Client: My target is a putative diamine acetyltransferase from Ixodes ticks. Its sequence is: MFFIRIARRTDCGQLAEIMKTWPENQETDIDILTLHLTKNGFSEKPVFSIFIAEDSTRVPVVSSGSASIVGWVLFSRIYSTWEGRSLRLDTIFVVPEFRRQGVGTALLRSVIQMCRAVGCQRIDCCPRAKNKGLIRLLEKHQARDLNEVEGWSFYQLNRDCMRKLEQQQ

The starting design is a 76-residue minibinder: FLSQPFDPKNEKQKQYLMDKFDISKKQLKGLLDMIKDNSGLPLSEWSLNYIVMIFEILKQTGEMNDELLERLEAAN

Predicted complex (target, then binder):
């Protein structure tokens, strides 16, 4: 049993602990991860928002304080000159023990409802191909793979690329 | 209470939102009308908790600011 709520600044420590378990973050200090979440999501002008799925049966079995977050979705506002205001969905994460229990669906539907409530026209997402769970979830909700249906491609100029371009004179 | 569908005639639900977000009755009407107009859905399709979540996001992003609230007050 779980419920969906908005993330609070006090959630950043627990979120960072979960993110620390990801391979790409194993070398990053957990305090740095926590600071980045706090600074970018809970400052005066945040650049993203998070909805949290929380275990409604949360009762500490151990007095050390139990993790209650079973999933989250991170999204941000963007603008498209053709379609106006949009939401970019960065990730949906569900703790493995709570997968296939409707948590991912509830998180996605909460973003869809938020998008409608604030007048955003679409939700954009670029899932990694290996993330079959997220891709399946998006397809169940009629999301279109624009690469397949319209021939769109995703391109990125990363930090190293941009630095090299600065040196070209 | 929070899991209940929102009812525009429920004065306890409206007072809860006004107190929680420190807004007037006219401002609340303006915000709820924005949600209804943007979504095309009657407000009863939304739980009170979800309306709270929407308002919390608008406040966190700075969209529920004094300028908007003053315009809603004047318009209603």
């Amino acid at each position: 049993m779980f419920f969906i709520r908005i993330a609070r600044r006090t959630d950043c420590g627990q979120l960072a602990e979960i993110m620390k378990t990801w391979p790409e973050n194993q070398e990053t200090d957990i305090d740095i991860l926590t600071l980045h979440l706090t600074k970018n999501g809970f400052s005066e002008k945040p650049v993203f928002s998070i909805f949290i799925a929380e275990d409604s049966t949360r009762v500490p079995v151990v007095s050390s304080g139990s993790a209650s977050i079973v999933g989250w979705v991170l999204f941000s506002r963007i603008y498209s000159t053709w379609e106006g205001r949009s939401l970019r969905l960065d990730t949906i994460f569900v703790v493995p023990e709570f997968r296939r229990q409707g948590v991912g669906t509830a998180l996605l539907r909460s973003v869809i409802q938020m998008c409608r409530a604030v007048g955003c026209q679409r939700i954009d997402c670029c899932p990694r191909a290996k993330n079959k769970g997220l891709i399946r979830l998006l397809e169940k909700h009629q999301a279109r793979d624009l690469n397949e249906v319209e021939g769109w491609s995703f391109y990125q100029l990363n930090r190293d690329c941009m630095r090299k371009l600065e040196q070209q004179q | 209470f929070l899991s209940q569908p929102f009812d525009p005639k429920n004065e306890k639900q409206k007072q809860y939102l006004m107190d929680k977000f420190d807004i007037s009755k006219k401002q609340l009407k303006g915000l709820l009308d924005m949600i209804k107009d943007n979504s095309g859905l009657p407000l009863s399709e939304w739980s009170l908790n979800y309306i709270v979540m929407i308002f919390e996001i608008l406040k966190q992003t700075g969209e529920m600011n004094d300028e908007l609230l003053e315009r809603l007050e004047a318009a209603n």

Where does it sit?

Consultant: Against a target helix running from Ser110 to Val118, and the neighboring strands that carry Ile4, Ile6 and Phe51. The binder mainly uses its second and third helices and the loop between them. All structures and outcomes here are computed predictions, not laboratory measurements.

Client: What does Asn38Asp do in the binder's second helix?

Consultant: It ranks worse than the parent, meaning the best design so far. Asn38 hydrogen-bonds to the backbone of target Ala117 and rests against Val118 and Gly119. Aspartate has a similar shape but cannot donate a hydrogen bond, which may matter, though its complex is too uncertain to interpret.

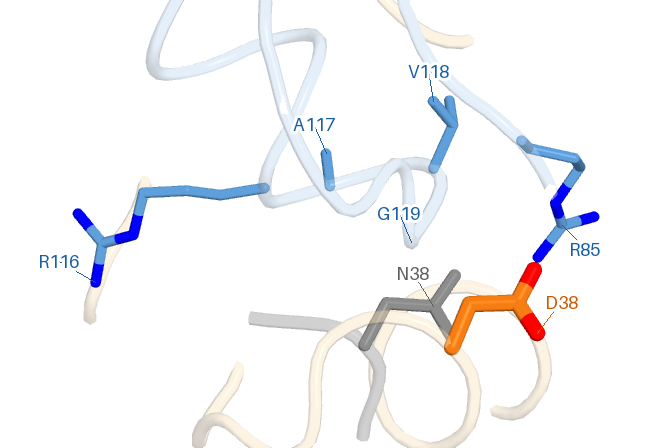
Asn38Asp, with the old side chain gray, the new one orange, and target residues including Ala117, Val118 and Gly119 blue. Throughout, dashed lines are the polar contacts of just the one model drawn; only those that persist from model to model count as bonds in the text.

Client: And Asn38Leu?

Consultant: Predicted binding is weaker, with no reliable placement of the binder. Leucine is close in size but lacks the amide, suggesting that filling the space is not enough.

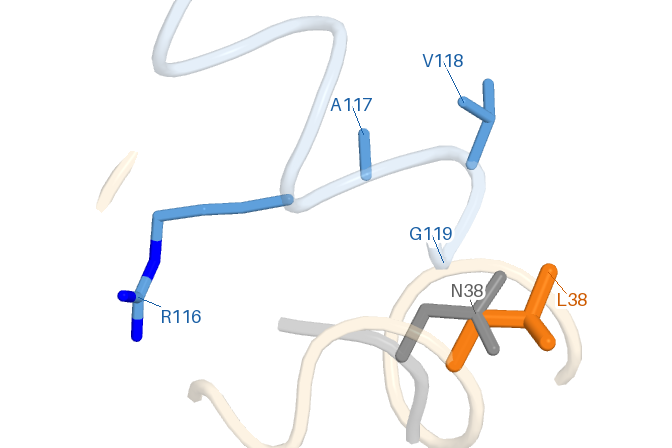
Asn38Leu beside target Arg116 through Gly119.

Client: How about Leu41Glu, in the connecting loop?

Consultant: It ranks about the same, so leucine stays. Both side chains lie against target Arg116, and glutamate adds a salt bridge to it. That pairing may only repay the cost of taking the charges out of water.

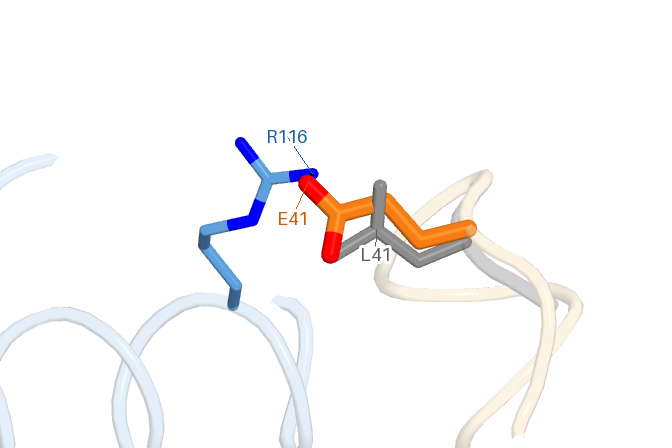
Leu41Glu with target Arg116.

Client: What happens with Glu56Lys in the third helix?

Consultant: The design ranks lower. Glu56 touches target Ile6, while the lysine version has no dependable bound structure. The charge reversal may be responsible, but that nonpolar contact doesn't explain why.

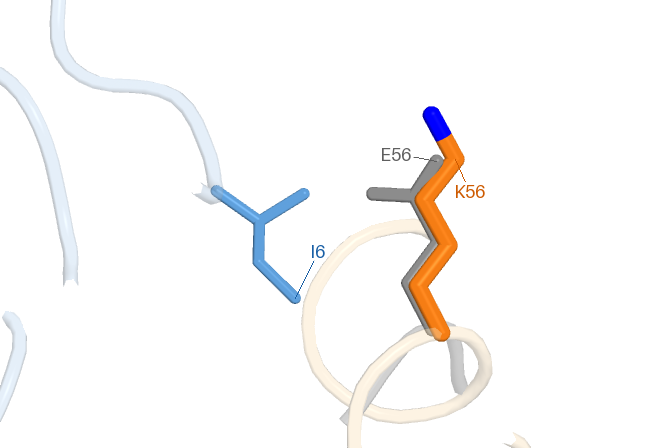
Glu56Lys with target Ile6.

Client: And Glu56Arg?

Consultant: Predicted affinity decreases, and the docking is again uncertain. Two differently shaped positive side chains both lose to glutamate, which points tentatively to charge.

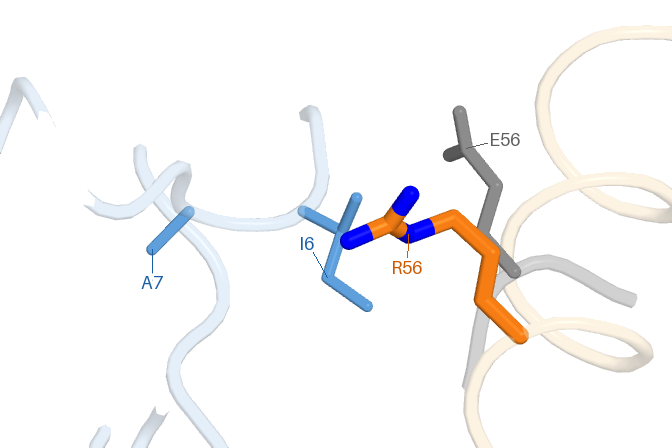
Glu56Arg near target Ile6 and Ala7.

Client: What about Asn38Met?

Consultant: It ranks worse, without a trustworthy arrangement to inspect. Methionine is flexible, but presumably that cannot replace asparagine's hydrogen bond to the target backbone.

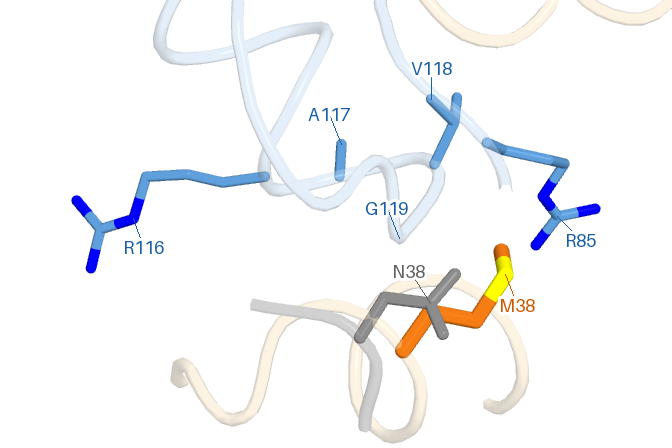
Asn38Met with target Arg85 and Arg116 through Gly119.

Client: How does Ile35Trp fare in the second helix?

Consultant: It ranks far lower. Ile35 sits against target Ala117, whose small side chain allows a close approach. Tryptophan is probably too bulky there, although the prediction is too unsure to show a clash.

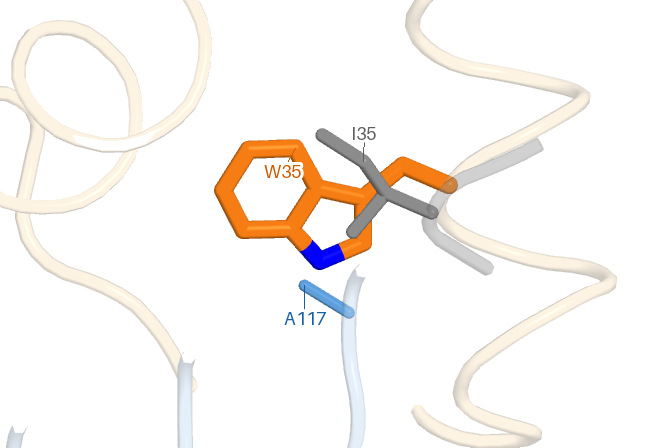
Ile35Trp with target Ala117.

Client: And Glu63Ser, in the loop after the third helix?

Consultant: Predicted binding is essentially unchanged, and the starting design remains the parent. Glutamate's salt bridges to target Arg77 and Arg85 give way to a hydrogen bond and packing between serine and target Trp82. Binder Ser39 also gains a backbone hydrogen bond with target Arg116. Either these changes balance, or this position contributes little.

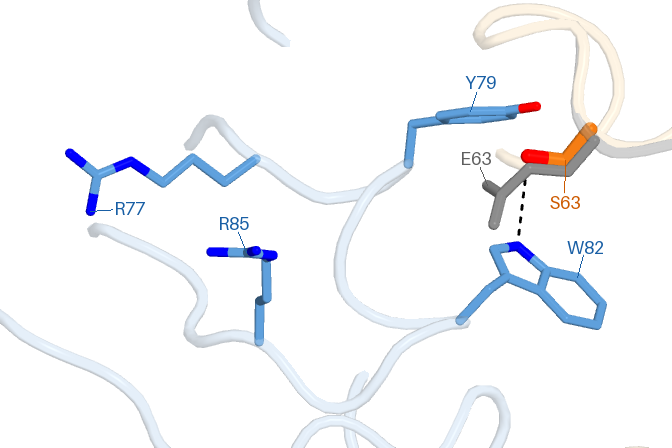
Glu63Ser among target Arg77, Tyr79, Trp82 and Arg85.

Client: What does Tyr50Met do in the third helix?

Consultant: It ranks far better and becomes the parent. Tyrosine contacts target Ser110 and Gln113. Methionine keeps both and also reaches Phe51 and Met114, so its slender, flexible chain seems to fit a hydrophobic recess between the target's helix and strands. The backbone of binder Glu45 gains a hydrogen bond to target Gln113 as well.

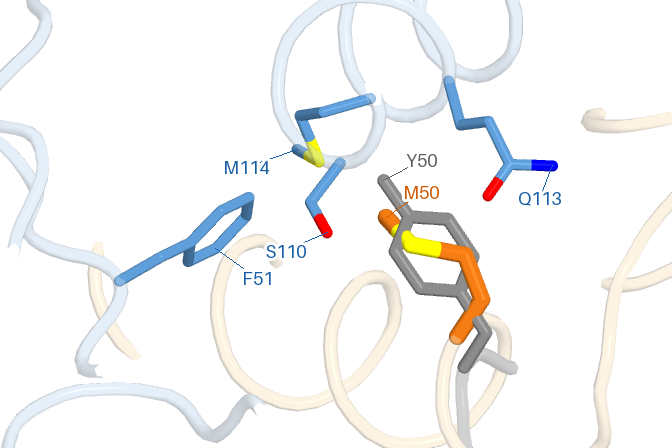
Tyr50Met with target Phe51, Ser110, Gln113 and Met114.

Client: How does Asn38Asp behave on this parent?

Consultant: Predicted binding weakens. Aspartate loses the hydrogen bond to target Ala117 and only grazes that stretch, plausibly because a backbone carbonyl repels its negative charge. Binder Glu45 trades its bond to target Gln113 for a salt bridge with Arg116, while binder Ser39 and Met50 lose their packing against Arg116 and Ser110, respectively.

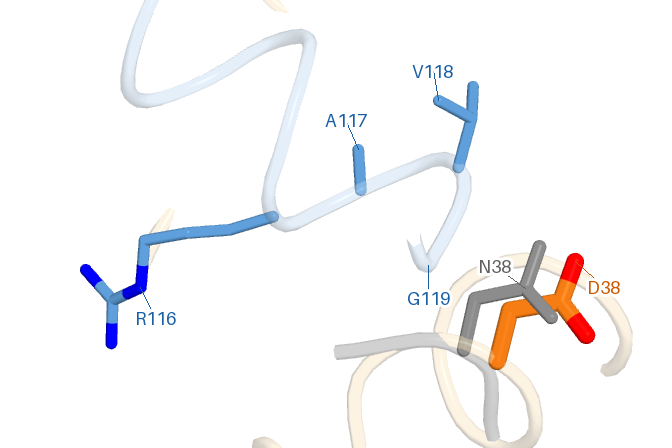
Asn38Asp beside target Arg116 through Gly119.

Client: And the opposite charge, Asn38Lys?

Consultant: That ranks lower. Lysine keeps only the contact with target Val118. It can donate hydrogen bonds, but is probably too long to place its donor at the Ala117 backbone.

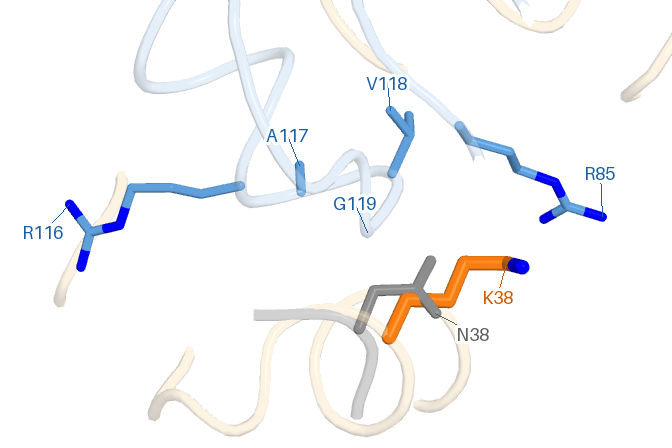
Asn38Lys with target Arg85 and Arg116 through Gly119.

Client: What about Asn38Ile?

Consultant: Predicted affinity decreases. Isoleucine touches only target Val118, and the hydrogen bond is gone. Binder Ile35 also comes away from target Ala117, and Ser39 from Arg116, as though the branched side chain nudges the second helix aside.

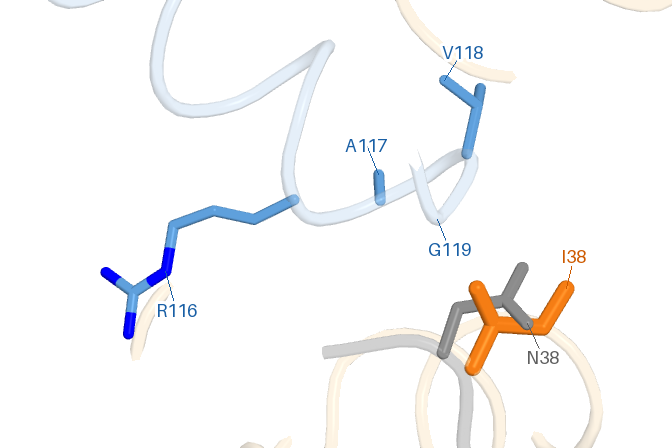
Asn38Ile near target Arg116 through Gly119.

Client: How does Met53Glu do in the third helix?

Consultant: It ranks far worse. Met53 covers target Ile4, Arg5 and Phe51, whereas glutamate yields no credible complex. Even with Arg5 nearby, burying a charge on this largely nonpolar surface is likely to be costly.

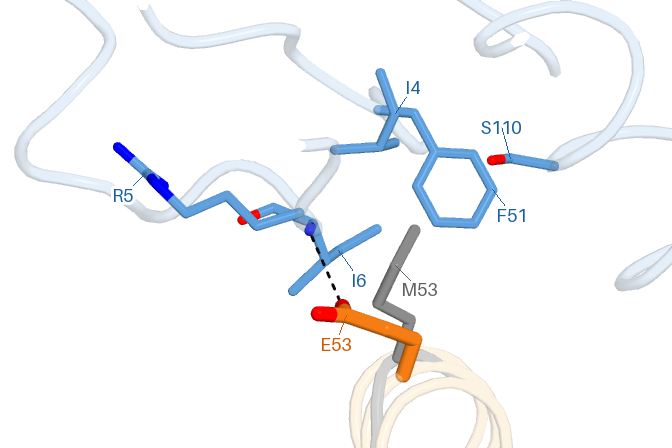
Met53Glu with target Ile4, Arg5, Ile6 and Phe51.

Client: And Trp46Phe, in the connecting loop?

Consultant: Predicted binding is stronger, so this substitution joins Met50 in the parent. Tryptophan touches target Gln113, Arg116 and Ala117, and phenylalanine only Gln113. However, the backbone of binder Ser39 now hydrogen-bonds to Arg116, and binder Leu41 settles against that same residue, though binder Gln60 leaves target Ile6. The smaller ring may let the neighboring residues seat more closely.

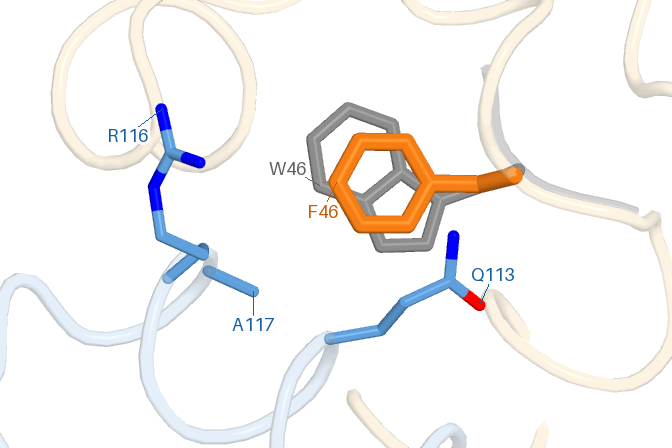
Trp46Phe with target Gln113, Arg116 and Ala117.

Client: What comes of Ile54Thr in the third helix?

Consultant: The design ranks lower. Isoleucine spans target Met114 and Ala117, while the smaller, more polar threonine reaches only Ala117. Other contacts shift: binder Ile57, Leu58 and Gln60 pick up target Phe75, Val118 and Ser49, respectively. Meanwhile binder Met50 loses Phe51, Asn38 stops packing against Ala117, and Ser39 drops a hydrogen bond to Arg116. The gains apparently don't make up for a looser center.

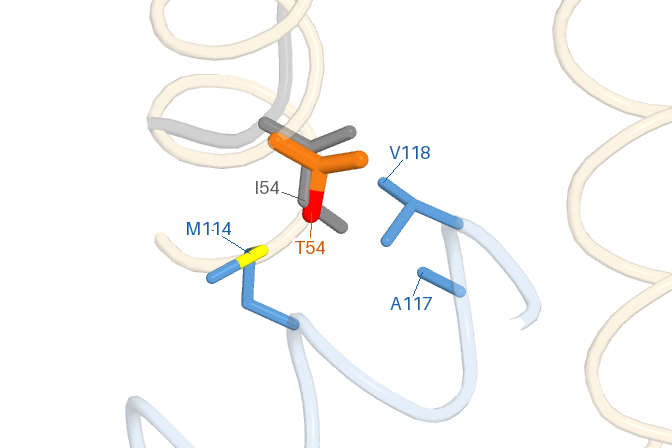
Ile54Thr with target Met114, Ala117 and Val118.

Client: And Met50Phe?

Consultant: Predicted affinity decreases sharply. Phenylalanine retains target Ser110, Gln113 and Met114 but misses Phe51, and binder Asn38 loses its packing against target Ala117. Tyrosine misses Phe51 too, so the trouble is probably the rigid ring they share, more than tyrosine's hydroxyl.

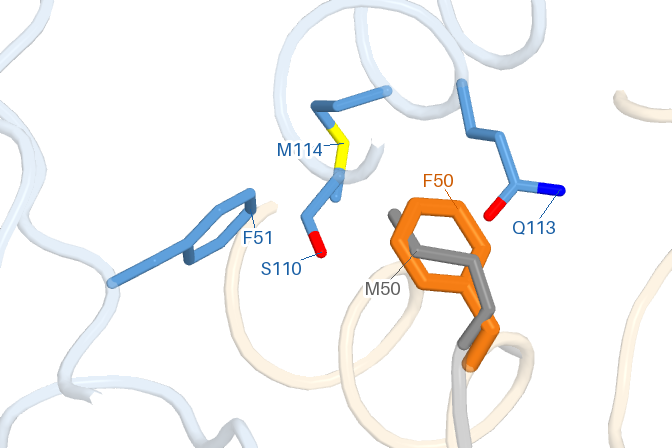
Met50Phe with target Phe51, Ser110, Gln113 and Met114.

Client: What about Phe46Asn?

Consultant: It ranks worse. Asparagine hardly reaches target Gln113, and binder Ser39 loses a hydrogen bond to target Arg116. Taken with tryptophan, this suggests that the position needs nonpolar bulk of moderate size.

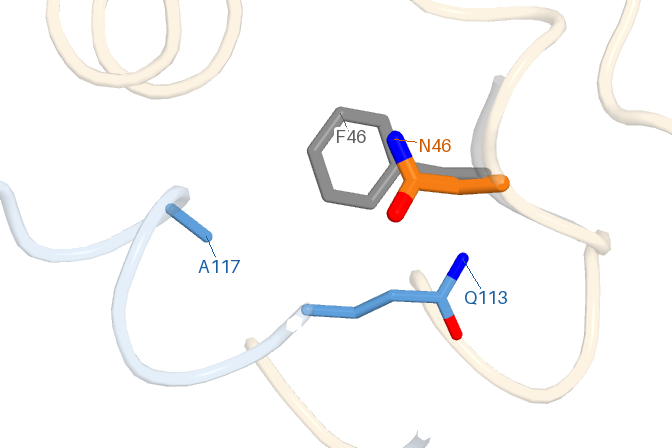
Phe46Asn near target Gln113 and Ala117.

Client: And Pro42Asp, in the same loop?

Consultant: The ranking is about level, and proline stays. Neither residue makes lasting contact with the target, which probably explains the tolerance.

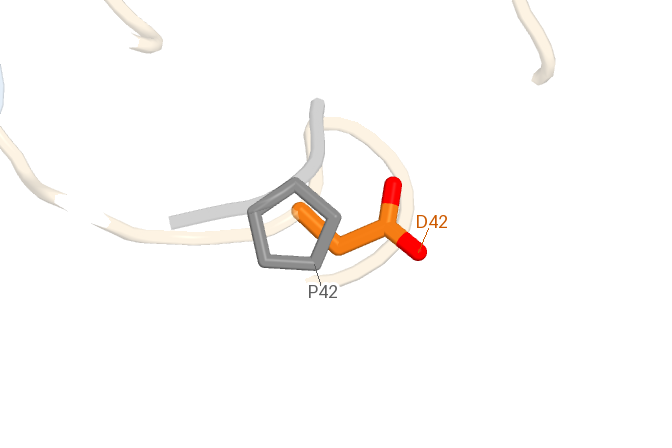
Pro42Asp, with no target residue close enough to be drawn.

Client: Which design is best overall?

Consultant: The one carrying Trp46Phe/Tyr50Met. It ranks far higher than the start, and its interface is predicted with confidence. Its sequence is: FLSQPFDPKNEKQKQYLMDKFDISKKQLKGLLDMIKDNSGLPLSEFSLNMIVMIFEILKQTGEMNDELLERLEAAN

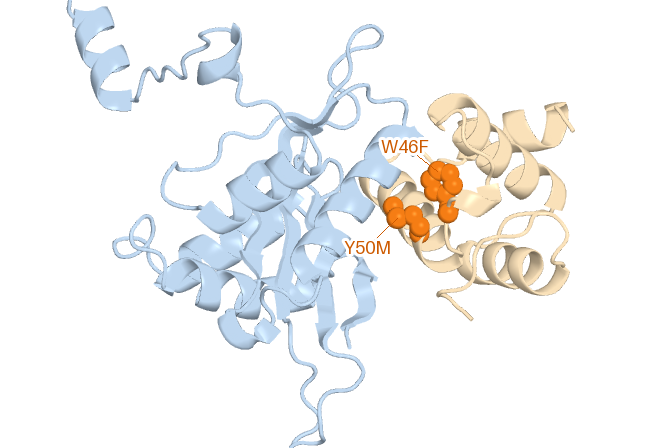
The whole complex, with the target pale blue, the binder pale orange, and the Trp46Phe/Tyr50Met side chains as orange spheres.

Client: So what does this target want from a binder?

Consultant: The predictions favor a hydrophobic face on the binder's third helix, where Met50, Met53, Ile54 and Ile57 together cover target Ile4, Ile6, Phe51, Met114 and Ala117. Position 50 does best with a flexible chain that reaches Phe51. Beside that core, they favor Asn38 as a short hydrogen-bond donor to the Ala117 backbone, a compact Ile35, and a medium-sized ring at 46, with the Ser39 backbone bonded to target Arg116.

They disfavor aromatic rings at binder position 50, negative charge at 53, a small polar residue at 46 or 54, tryptophan at 35, positive charge at 56, and every replacement tried at 38. Loop positions 41, 42 and 63 tolerate the substitutions tried, and adding or removing salt bridges there makes little difference to predicted binding.